# A nanobody against a HEAT repeat domain-containing protein

The starting design is a 121-residue nanobody that sits against both the helices and the N-terminal strand of its target, a HEAT repeat domain-containing protein from a Betaproteobacteria bacterium. All structures and binding effects here are computed, not measured.

Target: MESEETLRWPTNLDRPAIEQRIAQARAIAEKNGWQELVPLLSGLEGKPAAEIAKKVMAALDWLQTQPEQRQFALQLQMVALNLKNLKK

Starting design: QVQLVESGGGLVQAGGSLRLSCAASGFTLSDNDVWWYRQAPGKEREWVAAIMGGDGSTWYADSVKGRFTISRDNAKNTVYLQMNSLKPEDTAVYYCNVLVPVNEGIVKQYWGQGTQVTVSA

In silico complex, binder last:
């Protein structure tokens, strides 16, 4: 395992771009029938970044039980990183 | 040169406690998100705790919530994972992981070499 990797993630998304990525993730969850995930990703537009982060982290926790969804989990991890940058 | 060195692993009986350390050199930990991951034999790597750069917000996986505490000592440039009420299912190699934004569209991810935690029944 390499001790260093380079990830091609946006690091400066604004609030509307973050909300769009969450909406895209919610649509994927709806299409796949992931009843546990859809509520966590719903109703987040305009909410405080800290509230959104709490929901995204809960979604990431649930996704750890779904090993074939690794790429989807990485998208949410990128969202969490960008939410932190908004708070700065 | 960025380095992460985990320490503090070992053999402990169920119900016991251990404190893991992740010492960083080559960058400032307090500015960056630090994640603890673990990988048990035959399982995929999973995150268990995170401390965010800046405000130090902490997050835990449900499987460890209430038992594990992540913390940061900025003077020592070190992050800790206090593990209490250990269970055999906590047996794994524990890794620290840092995500460092380096410019637009680029994040560098660094891993330590890992430290073994073994919890006997």
């Amino acid at each position: 395992m390499e001790s260093e990797e380079t990830l091609r993630w946006p690091t400066n998304l604004d609030r509307p771009a973050i909300e769009q990525r969450i909406a895209q993730a919610r649509a994927i969850a709806e299409k796949n029938g992931w009843q546990e995930l859809v509520p966590l990703l719903s109703g987040l537009e305009g909410k405080p970044a800290a509230e959104i982060a709490k929901k995204v982290m809960a979604a990431l926790d649930w996704l750890q039980t779904q090993p074939e969804q690794r790429q989807f989990a990485l998208q949410l991890q990128m969202v969490a990183l960008n939410l932190k940058n908004l708070k700065k | 040169q960025v380095q992460l060195v985990e320490s503090g692993g070992g053999l402990v009986q169920a119900g016991g406690s251990l404190r893991l350390s992740c010492a960083a050199s080559g960058f400032t930990l307090s500015d960056n998100d630090v994640w603890w991951y673990r990988q048990a034999p035959g399982k995929e790597r999973e995150w268990v705790a995170a401390i965010m750069g800046g405000d130090g917000s902490t997050w835990y996986a449900d499987s460890v919530k209430g038992r594990f505490t992540i913390s940061r000592d900025n003077a020592k440039n070190t992050v800790y994972l206090q593990m209490n009420s250990l269970k055999p299912e906590d047996t794994a190699v524990y890794y620290c992981n840092v995500l460092v934004p380096v410019n637009e569209g680029i994040v560098k991810q660094y891993w330590g070499q890992g430290t073994q935690v073994t919890v006997s029944a």

Numbering is sequential along each chain, not by an antibody scheme. The binder's CDR3 pairs with the target's strand through backbone hydrogen bonds, while binder W35, W47 and W59 rest on the helical surface around target M57. Each mutant is built on the current lead, initially the starting design, and compared with it.

## CDR2 and the CDR3 strand

Predicted affinity after W59E+Q109R is greatly reduced, and the mutant has no reliable pose. In the lead, CDR2's W59 covers target A53, K54 and M57, while CDR3's Q109 hydrogen-bonds to target E5 and touches L7. Glutamate gives up a broad aromatic surface and arginine adds length and charge, but their effects cannot be separated.

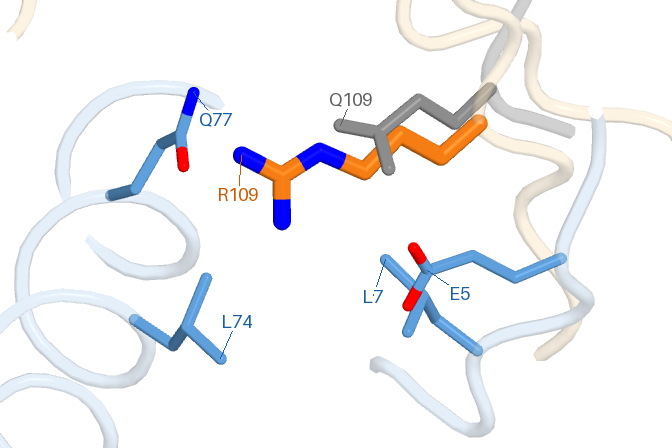
Q109R near target E5, L7, L74 and Q77, with the old side chain in gray, the new one in orange and target residues in blue. Dashes in these pictures mark polar contacts in a single prediction; only those that persist from model to model count as bonds in the text.

D55Y is modeled next, and it appears to enhance binding. This CDR2 aspartate forms a salt bridge with target K87, whereas the tyrosine finds no lasting partner. Elsewhere, binder Q109 gains packing against target E5, and binder E104 loses its packing against target N12. These shifts do not readily explain the gain. The mutant becomes the current lead.

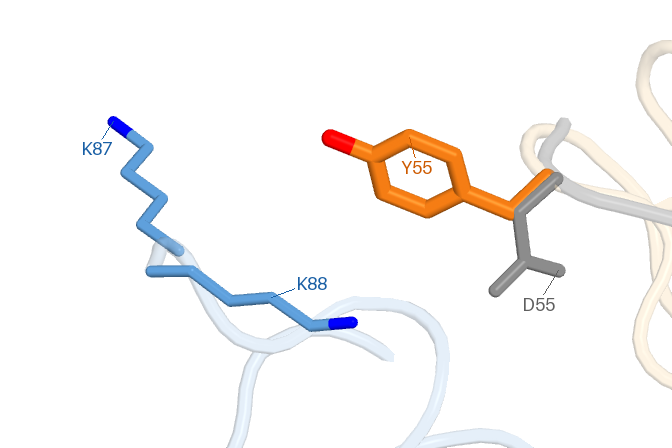
D55Y beside target K87 and K88.

## CDR1, CDR3 and the surface around target W9

The D33E+V107F mutant is predicted to be a much weaker binder than the lead, with no well-defined placement. CDR1's D33 forms a salt bridge with target K84. CDR3's V107 pairs with the backbone of target L7 and nestles against W9 and L81. A longer acid could misalign the bridge, or a phenyl ring could crowd the strand.

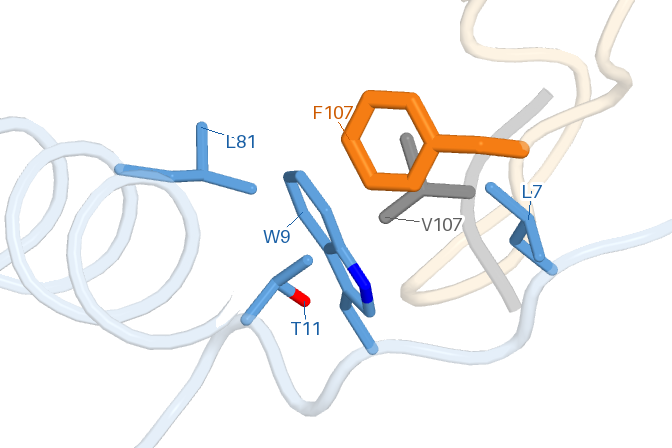
V107F among target L7, W9, T11 and L81.

With L99P+Y110W, modeled binding appears sharply diminished, and the complex is left unresolved. In the lead's CDR3, L99 contacts target W9 and L81, and Y110 lies against target E4. Proline shortens the hydrophobic reach and constrains the backbone, while tryptophan needs more room. Either could contribute.

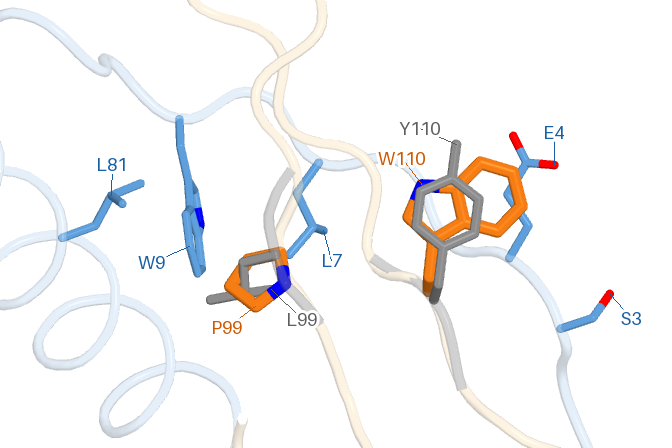
L99P+Y110W with target S3, E4, L7, W9 and L81.

Computationally, Y55L+Y110F appears neutral. Binder position 55 has no persistent target contact as either residue, and F110 meets target E4 as the tyrosine does. Neither tyrosine hydroxyl seems essential. The lead keeps both tyrosines.

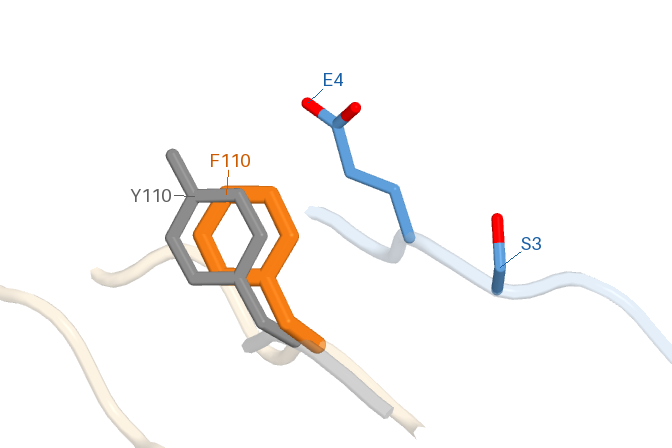
Y110F beside target S3 and E4.

Predicted affinity after L99E drops steeply, and no dependable pose emerges. The leucine's contact with target W9 and L81 is nonpolar, and a carboxylate there would probably shed water without finding a compensating partner.

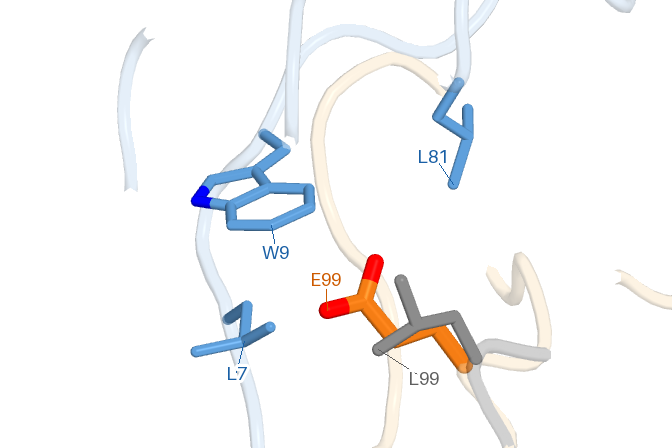
L99E near target L7, W9 and L81, laid onto the lead's pose.

## The helical face and the CDR3 tip

In the model, W35L appears to impair binding severely, leaving the binder's position uncertain. This CDR1 tryptophan spans target M57 and Q77. Leucine is also hydrophobic, but is probably too small to fill the same space.

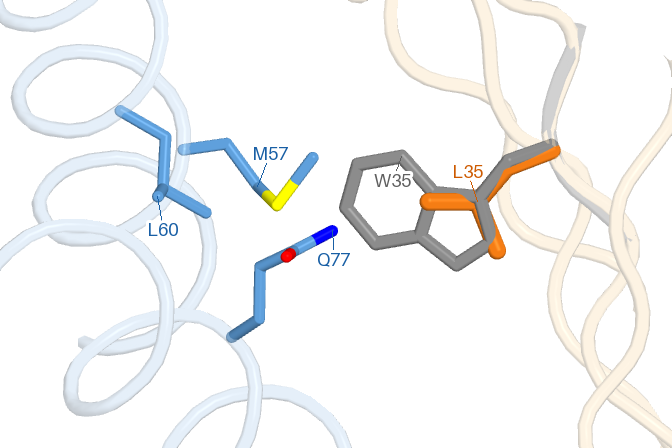
W35L near target M57, L60 and Q77, laid onto the lead's pose.

The D33F+I106F mutant is expected to bind far more weakly than the lead and has no trustworthy pose. Phenylalanine cannot replace the salt bridge from binder D33 to target K84. It also puts a bulky ring where CDR3's I106 lies against target T6 and R8. The cost of each is unknown.

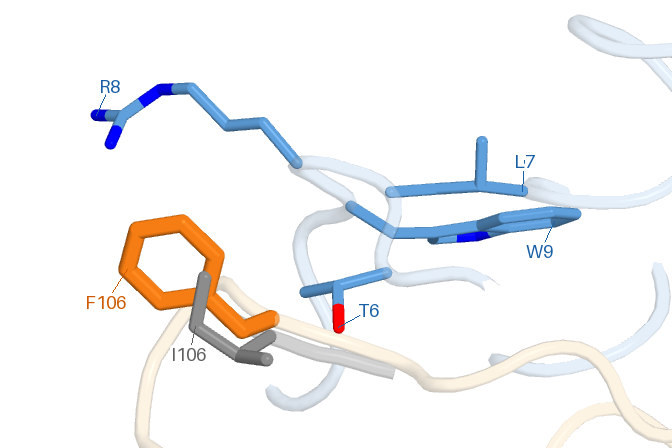
I106F along target T6, L7, R8 and W9.

With P101E, predicted binding appears greatly diminished, and the model cannot settle on a complex. This CDR3 proline rests against target T11. Its ring may also hold the loop in shape, which a flexible, charged glutamate would do poorly.

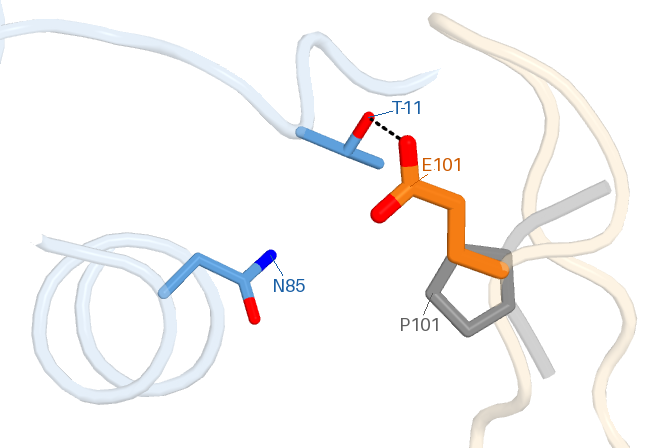
P101E near target T11 and N85.

By calculation, E104G+I106T appears to compromise binding heavily, again without a credible pose. At the CDR3 tip, E104 hydrogen-bonds to target T11 through its backbone. Glycine could keep such bonding but may loosen the loop, while threonine makes the contact with target T6 and R8 more polar. Neither substitution can be singled out.

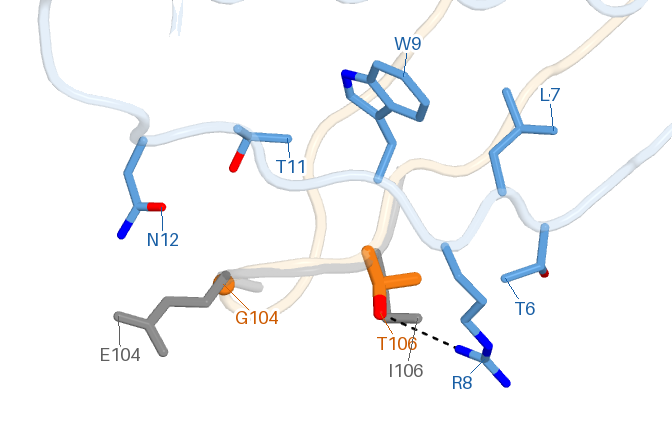
E104G+I106T along the target stretch from T6 to N12.

## Side chains along CDR3 and CDR2

Predicted affinity after L99I is reduced. Isoleucine still touches target W9 but no longer reaches L81. Other packing goes too: binder M52 with target M57, binder I106 with target T6, and binder Q109 with target E5. Since the two side chains are isomers, shape seems to matter here as well as hydrophobicity.

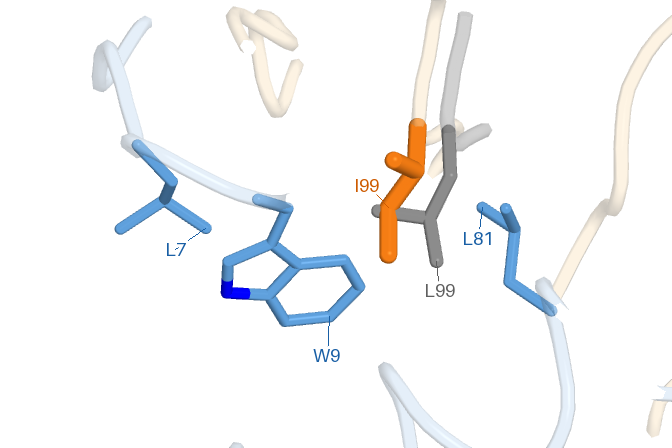
L99I among target L7, W9 and L81.

Modeled alone, Y110F appears to leave binding unaffected. The ring stays against target E4, and binder E104 regains contact with target N12. The hydroxyl looks dispensable, but the lead retains Y110.

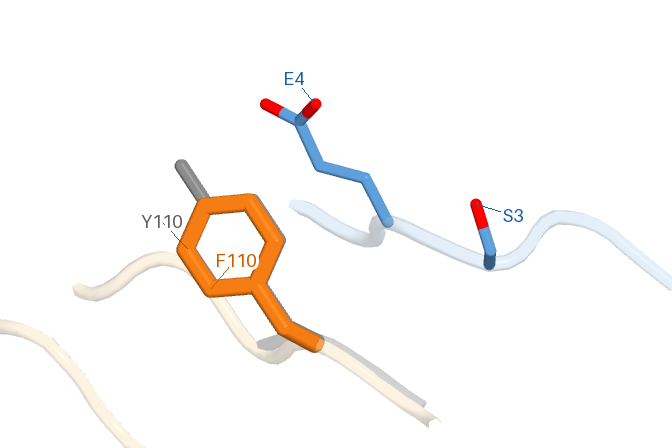
Y110F on its own, next to target S3 and E4.

The W59M mutant is predicted to be a far weaker binder than the lead, and its docking is unresolved. Methionine is nonpolar but lacks the flat ring that covers target A53, K54 and M57. Together with the earlier mutant containing W59E, this suggests the helix needs a broad, rigid partner.

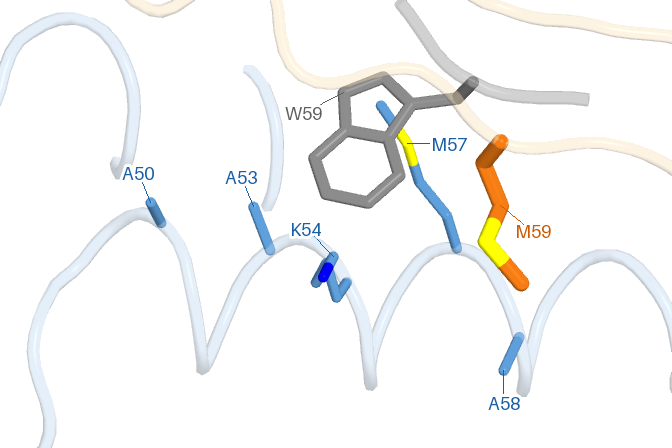
W59M over target A50, A53, K54, M57 and A58.

## CDR3 along the target strand

With I106R, computed binding appears strongly diminished. Arginine keeps the contact with target T6 but brings a positive charge close to target R8, which isoleucine simply packs against. Repulsion is a likely cause. Binder Q109 also loses packing against target E5, while binder E46 gains contact with target Q64.

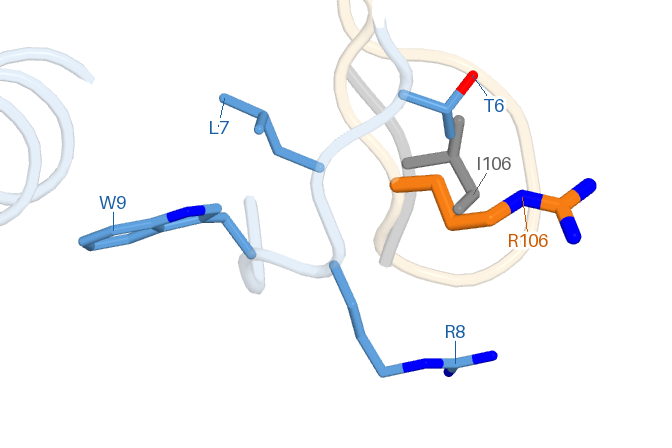
I106R facing target T6, L7, R8 and W9.

According to the prediction, I106V appears neutral. Valine only grazes target T6 through W9 and T11, and binder Q109 loses packing against target E5. A compact, nonpolar, branched side chain seems sufficient even with lighter contact. The lead keeps I106.

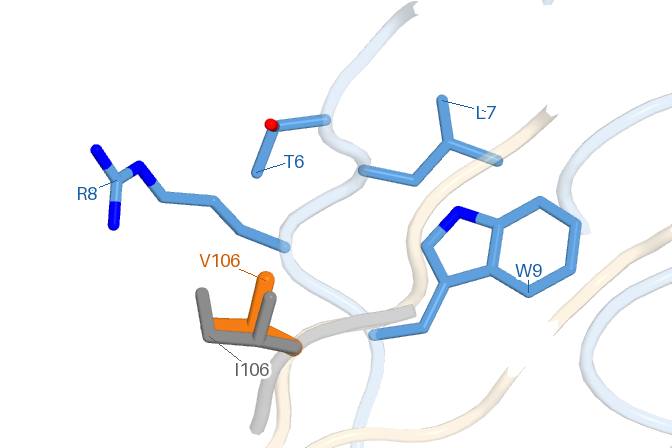
I106V against target T6, L7, R8 and W9.

Predicted affinity after G105L is improved. The backbone hydrogen bond to target W9 persists, and binder E104 picks up contact with target N12. Leucine adds no evident packing of its own, so the benefit may come from replacing a flexible glycine and steadying the loop. This mutant becomes the current lead.

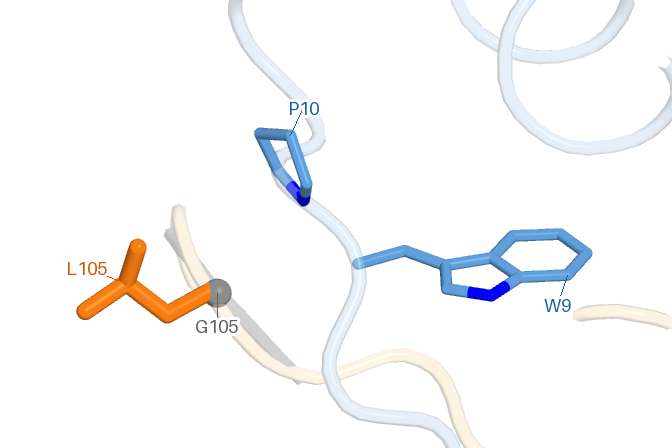
G105L near target W9 and P10.

In the model, L105E+Q109S appears to enhance binding. E105 keeps the backbone bond to target W9, suggesting this position need not be hydrophobic. S109 gives up glutamine's side-chain hydrogen bond to target E5 but retains the backbone bond and the packing against E5 and L7.

Binder W111 now hydrogen-bonds to target E5, perhaps using space the glutamine vacates. Binder W35 also reaches target L60, and binder E44 bonds to the backbone of target E68. The gain belongs to the pair of substitutions, and both are carried forward.

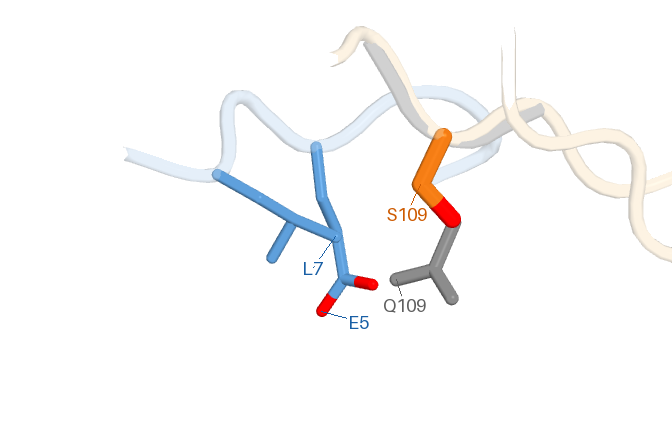
Q109S beside target E5 and L7.

## The resulting interface

The best design overall carries D55Y+G105E+Q109S. It is predicted to bind far better than the starting design, with a confidently modeled interface.

Final design: QVQLVESGGGLVQAGGSLRLSCAASGFTLSDNDVWWYRQAPGKEREWVAAIMGGYGSTWYADSVKGRFTISRDNAKNTVYLQMNSLKPEDTAVYYCNVLVPVNEEIVKSYWGQGTQVTVSA

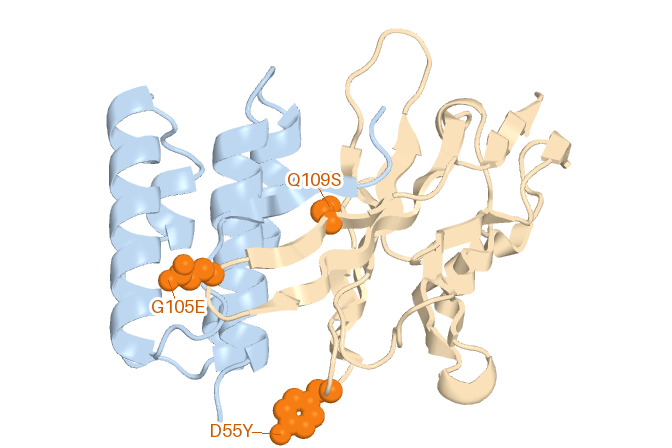
The final complex, with the target in pale blue, the binder in pale orange and side chains that differ from the start as orange spheres.

## What the target asks of a binder

The predictions favor a CDR3 that pairs backbone to backbone with the target's N-terminal strand, supported by large aromatic side chains on the helices. Binder W35 and W59 are best kept as tryptophans around target M57. Leucine suits binder position 99 against target W9 and L81, and proline suits 101 beside target T11. Position 106 favors isoleucine or valine, while 110 accepts tyrosine or phenylalanine.

Binder 105 does better with leucine than glycine, and better again with glutamate when paired with serine at 109. Position 55 does better with tyrosine than aspartate, despite losing a salt bridge. Binder D33, opposite target K84, and V107, in the paired strand, are sensible to retain, though neither is tested alone.

The predictions argue against the smaller side chains tried at binder 35 and 59, glutamate at 99 or 101, isoleucine at 99, and a positive charge at 106 facing target R8.